Scientist: The target is a YecA family protein from Beggiatoa: MMKVDFYQPLNKSLQQVGALMDIAEAHGILCGMLCASPHDTSYECWIKHVLGESSGKDLLAEEAQQQLIALREYTQHQLNADNFEFSLLIPQDDEPLYTRTQALSGWCEGFIFGLSLAGLHDIRQFEENIQDFIKDVLNISHLAPLTTSTEEDEAAYMELVEYIRIGVSNFYETAEENIQLPTMPS

The starting nanobody, numbered sequentially rather than by an antibody scheme, is: QVQLQESGGGLVQPGGSLRLSCSASGSTFNILLMGWYRQALGKQRELVANIISSGIAVYIDSVKGRFTISRDNAKNMVYLQMNSLKPEDTAVYFCNALQLRNLNIDDVRDYWGQGTQVTVSS

In silico complex, binder last:
Amino acid sequence: MMKVDFYQPLNKSLQQVGALMDIAEAHGILCGMLCASPHDTSYECWIKHVLGESSGKDLLAEEAQQQLIALREYTQHQLNADNFEFSLLIPQDDEPLYTRTQALSGWCEGFIFGLSLAGLHDIRQFEENIQDFIKDVLNISHLAPLTTSTEEDEAAYMELVEYIRIGVSNFYETAEENIQLPTMPS
Amino acid sequence: QVQLQESGGGLVQPGGSLRLSCSASGSTFNILLMGWYRQALGKQRELVANIISSGIAVYIDSVKGRFTISRDNAKNMVYLQMNSLKPEDTAVYFCNALQLRNLNIDDVRDYWGQGTQVTVSS
Repeated sequence: MMKVDFYQPLNKSLQQVGALMDIAEAHGILCGMLCASPHDTSYECWIKHVLGESSGKDLLAEEAQQQLIALREYTQHQLNADNFEFSLLIPQDDEPLYTRTQALSGWCEGFIFGLSLAGLHDIRQFEENIQDFIKDVLNISHLAPLTTSTEEDEAAYMELVEYIRIGVSNFYETAEENIQLPTMPS
Repeated sequence: QVQLQESGGGLVQPGGSLRLSCSASGSTFNILLMGWYRQALGKQRELVANIISSGIAVYIDSVKGRFTISRDNAKNMVYLQMNSLKPEDTAVYFCNALQLRNLNIDDVRDYWGQGTQVTVSS
């Protein structure tokens, strides 16, 4: 049974409108913004960064914007679920390893930018496991893509994707729990 | 500041081996990615291999199977074992390190060593 591929259609939509980045990087930014500000319901800053000056200029740009809005809602739903259904929007497992590792690097770069865009710069406020996760995402964003596909390379890639998947879910949950509550007694 | 010092370069015959070492000194907290780059005469600097703190390493195709990168996180050392050397490997080899400064995600710095010459010739 063929897996439904959301990556290619969305990535093509971004290419058609001349977006500033591919969908993997855009999804990374979204996830970073959501982790930094889990209760923020706005989407305009993210969409502006993804689409640039082409946002809202013609019918294709409006369709891309609607797809991005839907992706944001879907992604936040995944992050709120108790069953760890969250997944990175990156090329499918049957794509070349070079393509997947390049996209993973871009996704990680986007995640860090998304944190920064949402105002999160200093990571000292987090417990060591979250700091280590952010450092690992930074590391992965600077790795060169893998050009050959050994079984060990494939296993390493899958471990990185799973690590990031779980780490984002944990980060989001921690940020959601630590949001300042109104009128707390002091 | 981080200072990087390479060693282990030299002249070697084709088919020979060298081991490059690079030590990081100074304010070496939160060193992230480390790696080796090379620059042949008249060429642009190119990546040879990168390694992250967990030990995951990436190589360019021309050195896969011949070169091995490794690191010692406790000593802030990175190594490049170069086997089956070819004349095409002749270059200045540079150590590179990435540091997260002040635990601030906007303050990531690159550092470079001065380079060590590797010459492969008969």

Nothing here is measured; all structures and outcomes are predicted.

The first swap is V58L in the binder's CDR2, where valine rests against target L143, A144 and L146. How is binding expected to compare with the start?

Colleague: Likely impaired, so the starting design remains the incumbent. Leucine keeps L143 and L146 but loses A144, perhaps because its longer shape fits less well.

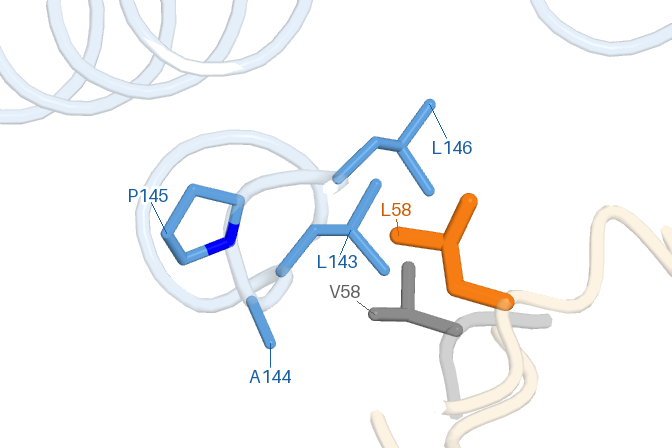
V58L beside target L143, A144 and L146, with the old side chain gray, the new one orange and target residues blue. Only one of the repeated predictions is pictured each time, with dashes for its possible hydrogen bonds; a bond that most other predictions lack is treated as absent in the text.

Scientist: N50 in CDR2 only grazes target H142, L143 and A144. Would N50Q make a stronger or weaker binder?

Colleague: Stronger, by prediction, and it becomes the incumbent. Glutamine hydrogen-bonds to the backbone of H142 and A144 and lies against L143. Its extra methylene probably brings the amide within reach.

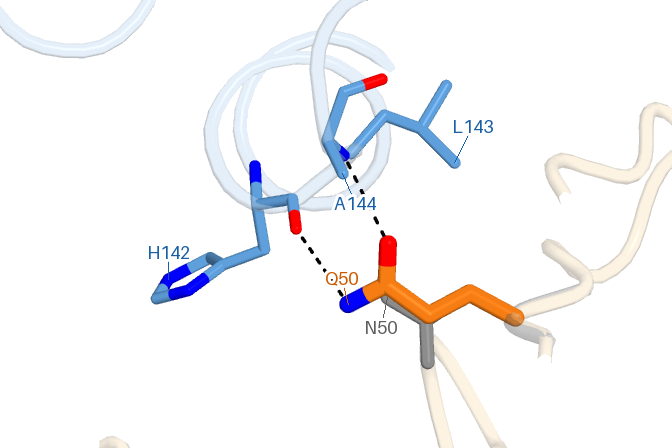
N50Q with target H142, L143 and A144.

Scientist: Binder I52 contacts target N139 and L143, while V108 in CDR3 brushes L138 and H142. Does I52Q with V108A enhance affinity?

Colleague: No, predicted affinity is greatly diminished, and the incumbent stays. No reliable binding arrangement emerges, and neither swap can be blamed alone.

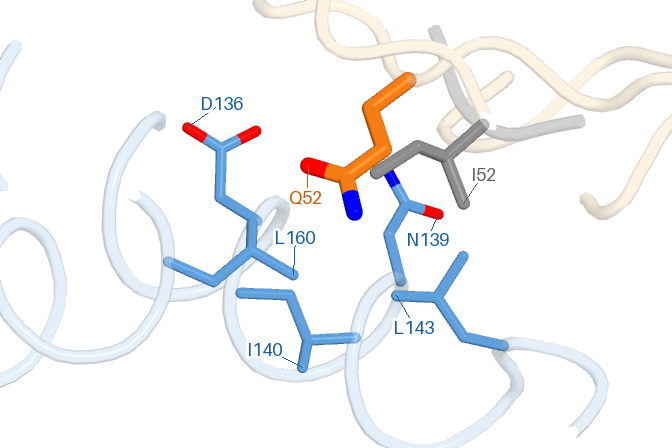
I52Q with target N139, I140 and L143.

Scientist: Take V108G alone, at that same light contact. Is it beneficial, detrimental or neutral?

Colleague: Strongly detrimental in the prediction, with no dependable complex, so it is dropped. Valine's sparse contacts don't explain this; it may support the shape of CDR3, which flexible glycine would loosen.

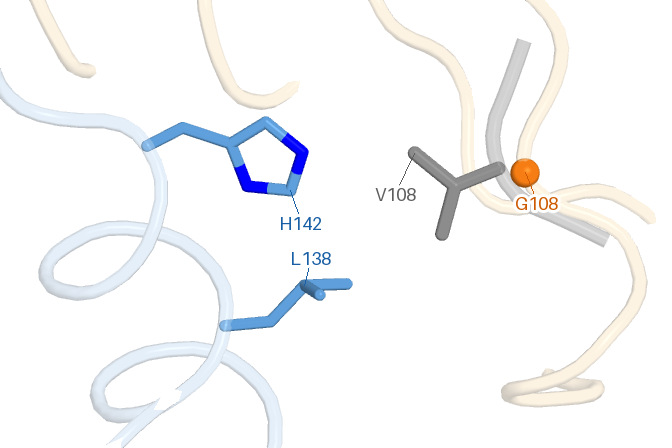
V108G with target L138 and H142.

Scientist: N104 in CDR3 leans on target H121. What is expected of N104P?

Colleague: Binding is likely much impaired, so asparagine stays. The mutant cannot be placed with confidence. Proline restricts the backbone and might disturb neighbouring L103 and I105, whose backbones bond to the target's.

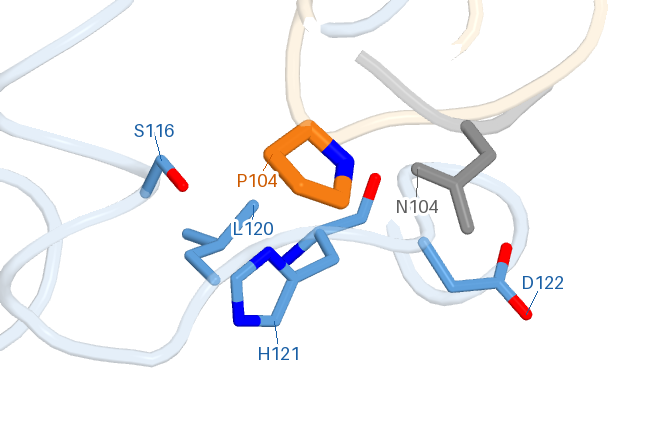
N104P overlaid on the earlier design's pose, near target H121 and D122.

Scientist: Binder I105 nestles among target I112, L115, S116 and H121, bonding backbone to backbone with H121. Would I105T bind more strongly or weakly?

Colleague: Far more weakly, as computed, and it is discarded. There is no trustworthy structure, but threonine's hydroxyl probably suits this largely hydrophobic patch poorly.

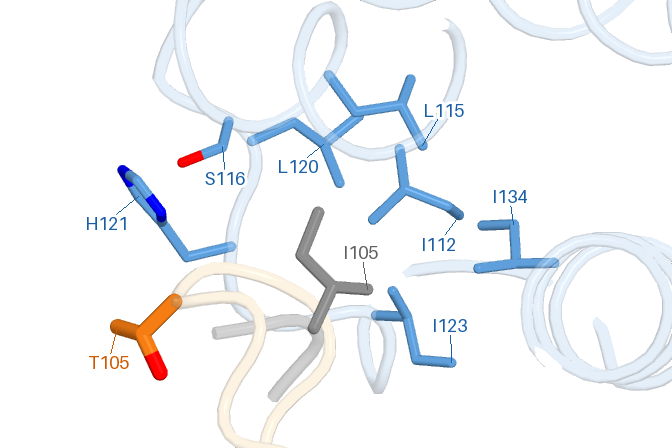
I105T overlaid on the earlier design's pose, among target I112, L115, S116 and H121.

Scientist: N30 in CDR1 hydrogen-bonds to target K135. Does N30D show enhanced affinity over the incumbent?

Colleague: Yes, predicted affinity is enhanced, and N30D joins N50Q in the incumbent. The hydrogen bond becomes a salt bridge. Aspartate is nearly the same size, so attraction to the positive lysine is the likely gain.

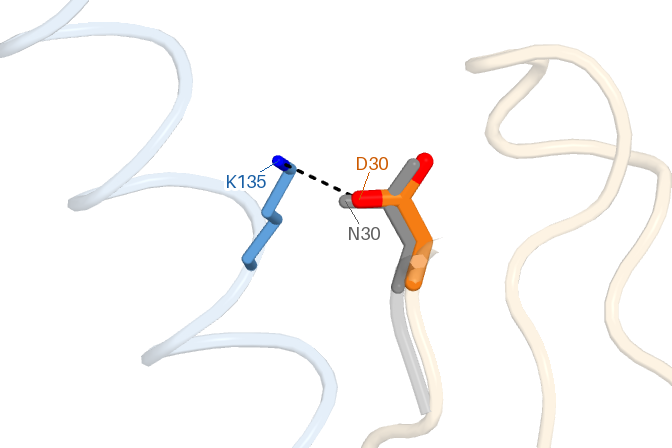
N30D with target K135.

Scientist: The next mutant combines I52T and L103G. Binder I52 touches target N139 and L143; L103 in CDR3 touches I123 and R124 and bonds backbone to backbone with I123. Beneficial, detrimental or neutral?

Colleague: Predicted beneficial, and both swaps are carried forward. Threonine keeps isoleucine's partners, while glycine keeps only the backbone bond. The backbones of binder S53 and N102 gain hydrogen bonds to target N139 and R124 respectively, and binder L100 reaches I123, though N104 and D106 stop packing against target H121. Smaller side chains may let the loops settle better, but the credit cannot be divided.

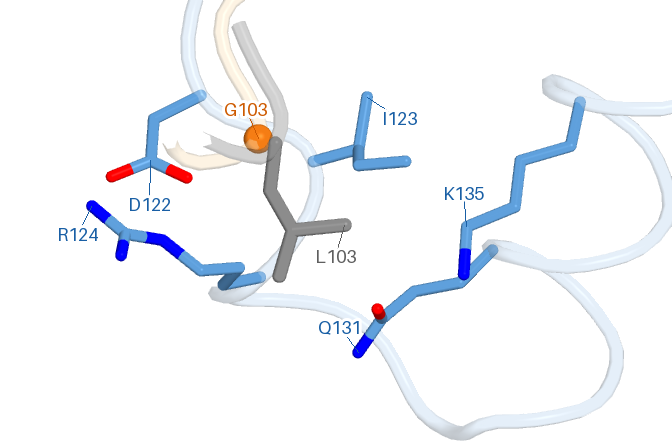
L103G with target D122, I123 and R124.

Scientist: L32 in CDR1 lies against target K135 and L138. What is the expected outcome of L32H?

Colleague: Likely severely impaired, so leucine stays. Histidine keeps K135 but trades L138 for N139, and binder L33 and S53 lose their hydrogen bonds to N139. The polar ring may unsettle that network.

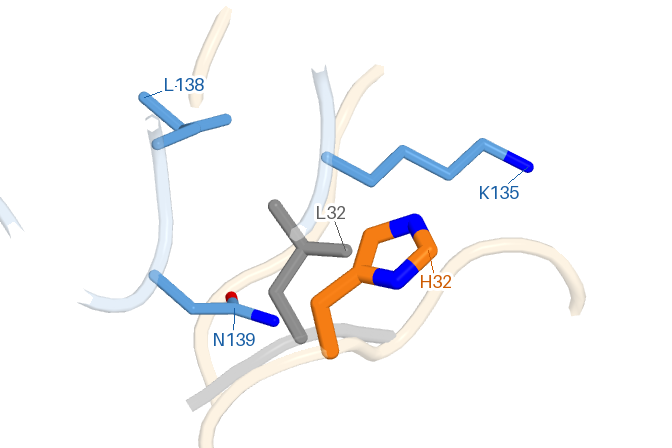
L32H with target K135, L138 and N139.

Scientist: Suppose that leucine changes by L32N, alongside S54D in CDR2, where serine hardly reaches target D136. Stronger or weaker?

Colleague: Much weaker in the prediction; neither is kept. N32 retains only K135, and D54 meets target Y163. Binder M34 gains contact with N139 and S53 bonds to D136, but L33 loses its hold on N139 and H142, and Q50 its bond to H142. Losing leucine's hydrophobic contact may contribute, though S54D could too.

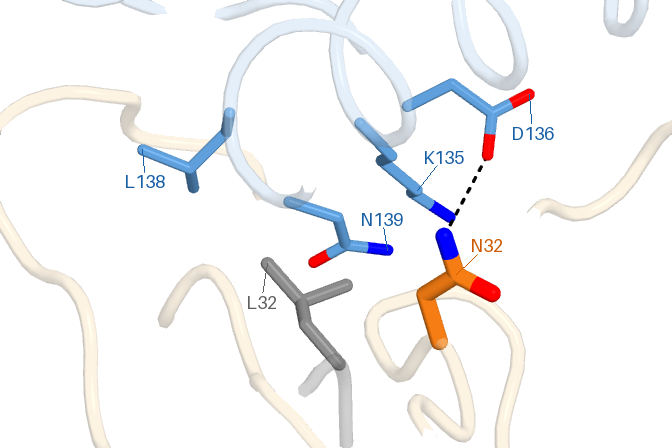
L32N with target K135, D136, L138 and N139.

Scientist: Back to binder I105, against target I112, L115, S116 and H121. Does I105L enhance affinity?

Colleague: No, computed affinity is comparable, and the incumbent stands. Leucine touches target L115 and I123 and keeps the H121 backbone bond. Elsewhere, binder V58 loses L146 and framework K64 its hydrogen bond to T148. The patch seems to accept another aliphatic shape.

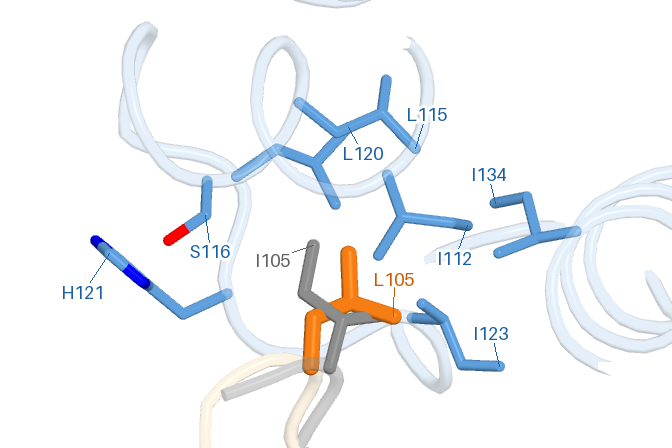
I105L among target I112, L115, H121 and I123.

Scientist: Binder N104 now only skims target H121. Which label fits N104Q: beneficial, detrimental or neutral?

Colleague: Neutral, as modelled, so it isn't adopted. Glutamine contacts and hydrogen-bonds to target D122, while binder K64 and D106 lose their bonds to T148 and S116 respectively. Gains and losses may cancel.

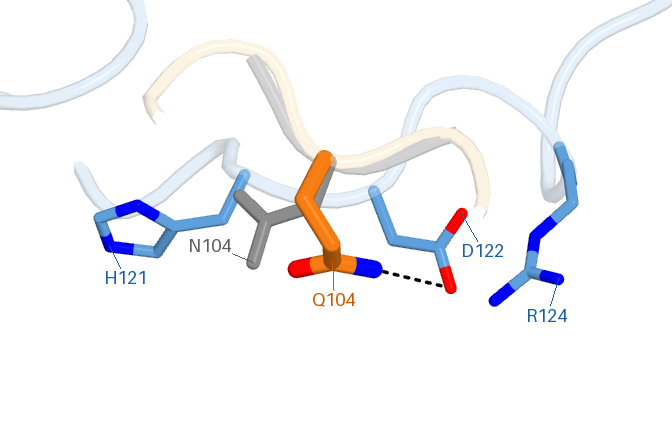
N104Q with target H121, D122 and R124.

Scientist: L100 in CDR3 sits against target I123, K135 and L138. How should L100M compare with the incumbent?

Colleague: Likely comparable, and leucine remains. Methionine keeps I123 and K135 but loses L138, and binder K64 loses its T148 bond. A flexible hydrophobic chain apparently does much the same job.

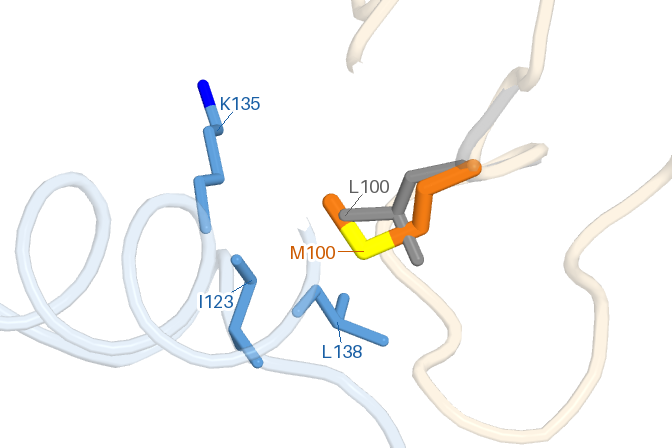
L100M with target I123, K135 and L138.

Scientist: S53 in CDR2 hydrogen-bonds to target N139 through both backbone and side chain, while binder N104 grazes H121. Would S53H with N104V be stronger or weaker?

Colleague: Predicted weaker, so the incumbent holds. Histidine scarcely meets N139, and valine still just grazes H121. The lost hydrogen bonds are the likelier cause, although neither swap is isolated.

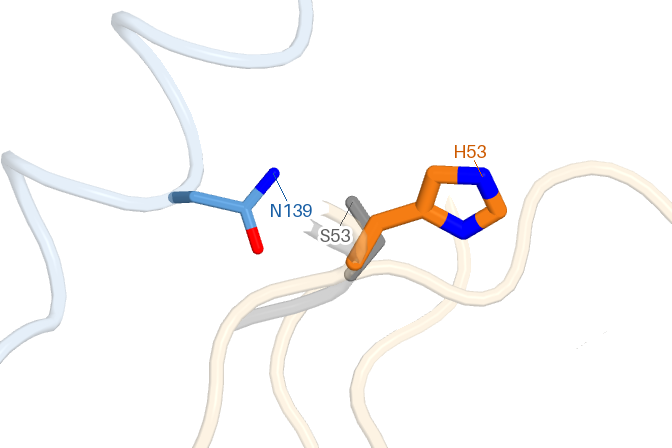
S53H with target N139.

Scientist: Does L32F, replacing the binder leucine against target K135 and L138, enhance affinity?

Colleague: No, expected affinity falls sharply, and it is set aside. Phenylalanine contacts L138, N139 and H142, while binder L33 and S53 lose their bonds to N139. Every mutant at this position loses that L33 bond, suggesting leucine's shape matters beyond its hydrophobicity.

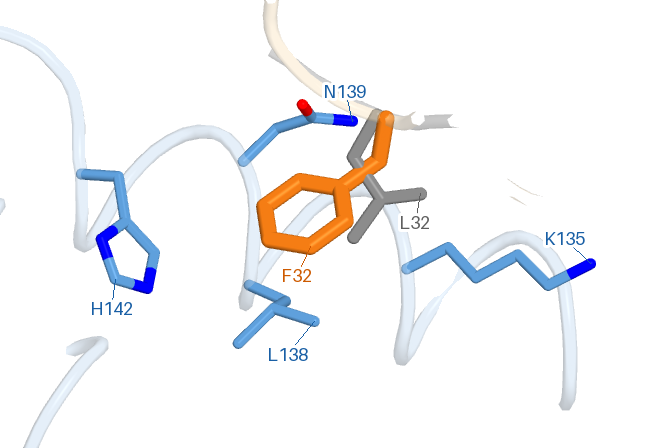
L32F with target K135, L138, N139 and H142.

Scientist: I105V shortens the binder side chain touching target I112, L115, S116 and H121. Beneficial, detrimental or neutral?

Colleague: Predicted neutral, so isoleucine stays. Valine retains I112, H121 and the backbone bond. Since valine and threonine are similar in shape, polarity is the likely trouble with I105T.

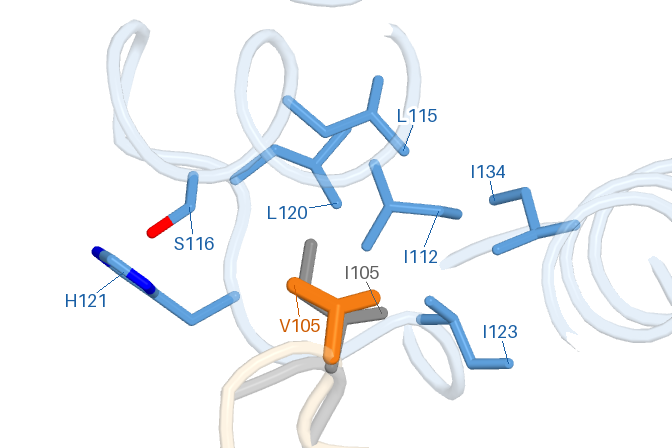
I105V among target I112, L115, S116 and H121.

Scientist: L33 in CDR1 touches target H142 and L143, and its backbone bonds to N139. D106 in CDR3 hydrogen-bonds to target S116 and H121. What is expected of L33F with D106F?

Colleague: Binding is likely greatly impaired, and both are dropped. No credible complex emerges. An aromatic ring might crowd position 33, and cannot make aspartate's hydrogen bonds at 106; either could be responsible.

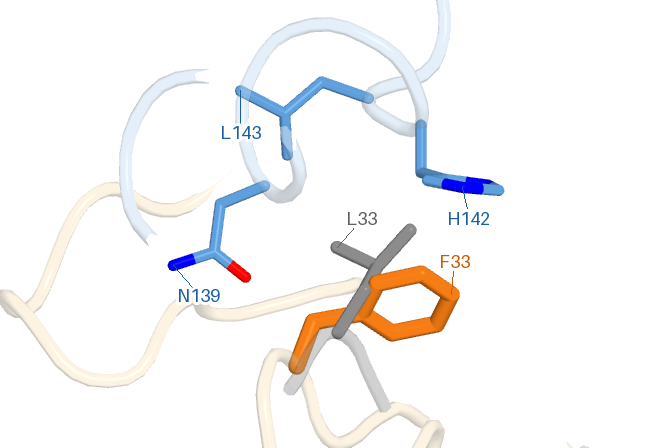
L33F with target N139, H142 and L143.

Scientist: Which design is best overall?

Colleague: The incumbent carrying N30D, N50Q, I52T and L103G. It is predicted to bind far better than the start, with a confidently modelled interface. Its sequence is: QVQLQESGGGLVQPGGSLRLSCSASGSTFDILLMGWYRQALGKQRELVAQITSSGIAVYIDSVKGRFTISRDNAKNMVYLQMNSLKPEDTAVYFCNALQLRNGNIDDVRDYWGQGTQVTVSS

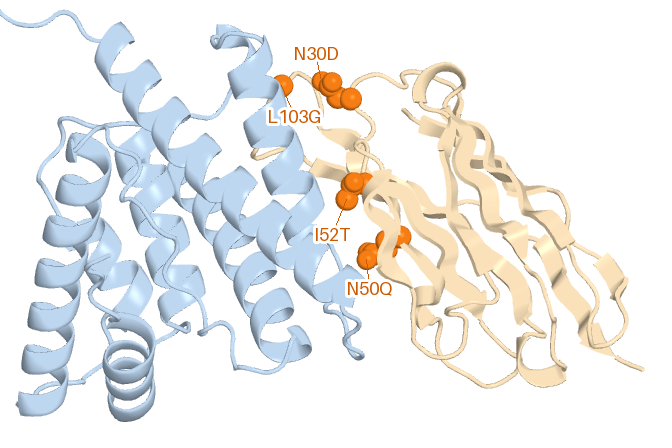
The final complex, with the target pale blue, the binder pale orange and side chains that differ from the start as orange spheres.

Scientist: What does this target want from a binder?

Colleague: The predictions favor a negative charge at binder position 30 facing target K135, and glutamine at 50 reaching the backbone of H142 and A144. They favor leucine at 32, with L33 and S53 hydrogen-bonded to target N139, and the smaller T52 and G103 taken together. In CDR3, they prefer an aliphatic residue at 105, accept leucine or methionine at 100, and retain D106 bonded to target S116 and H121.

They argue against threonine at 105, proline at 104, glycine at 108, leucine at 58 and rings at 32. Even a lightly touching residue such as binder V108 appears worth preserving.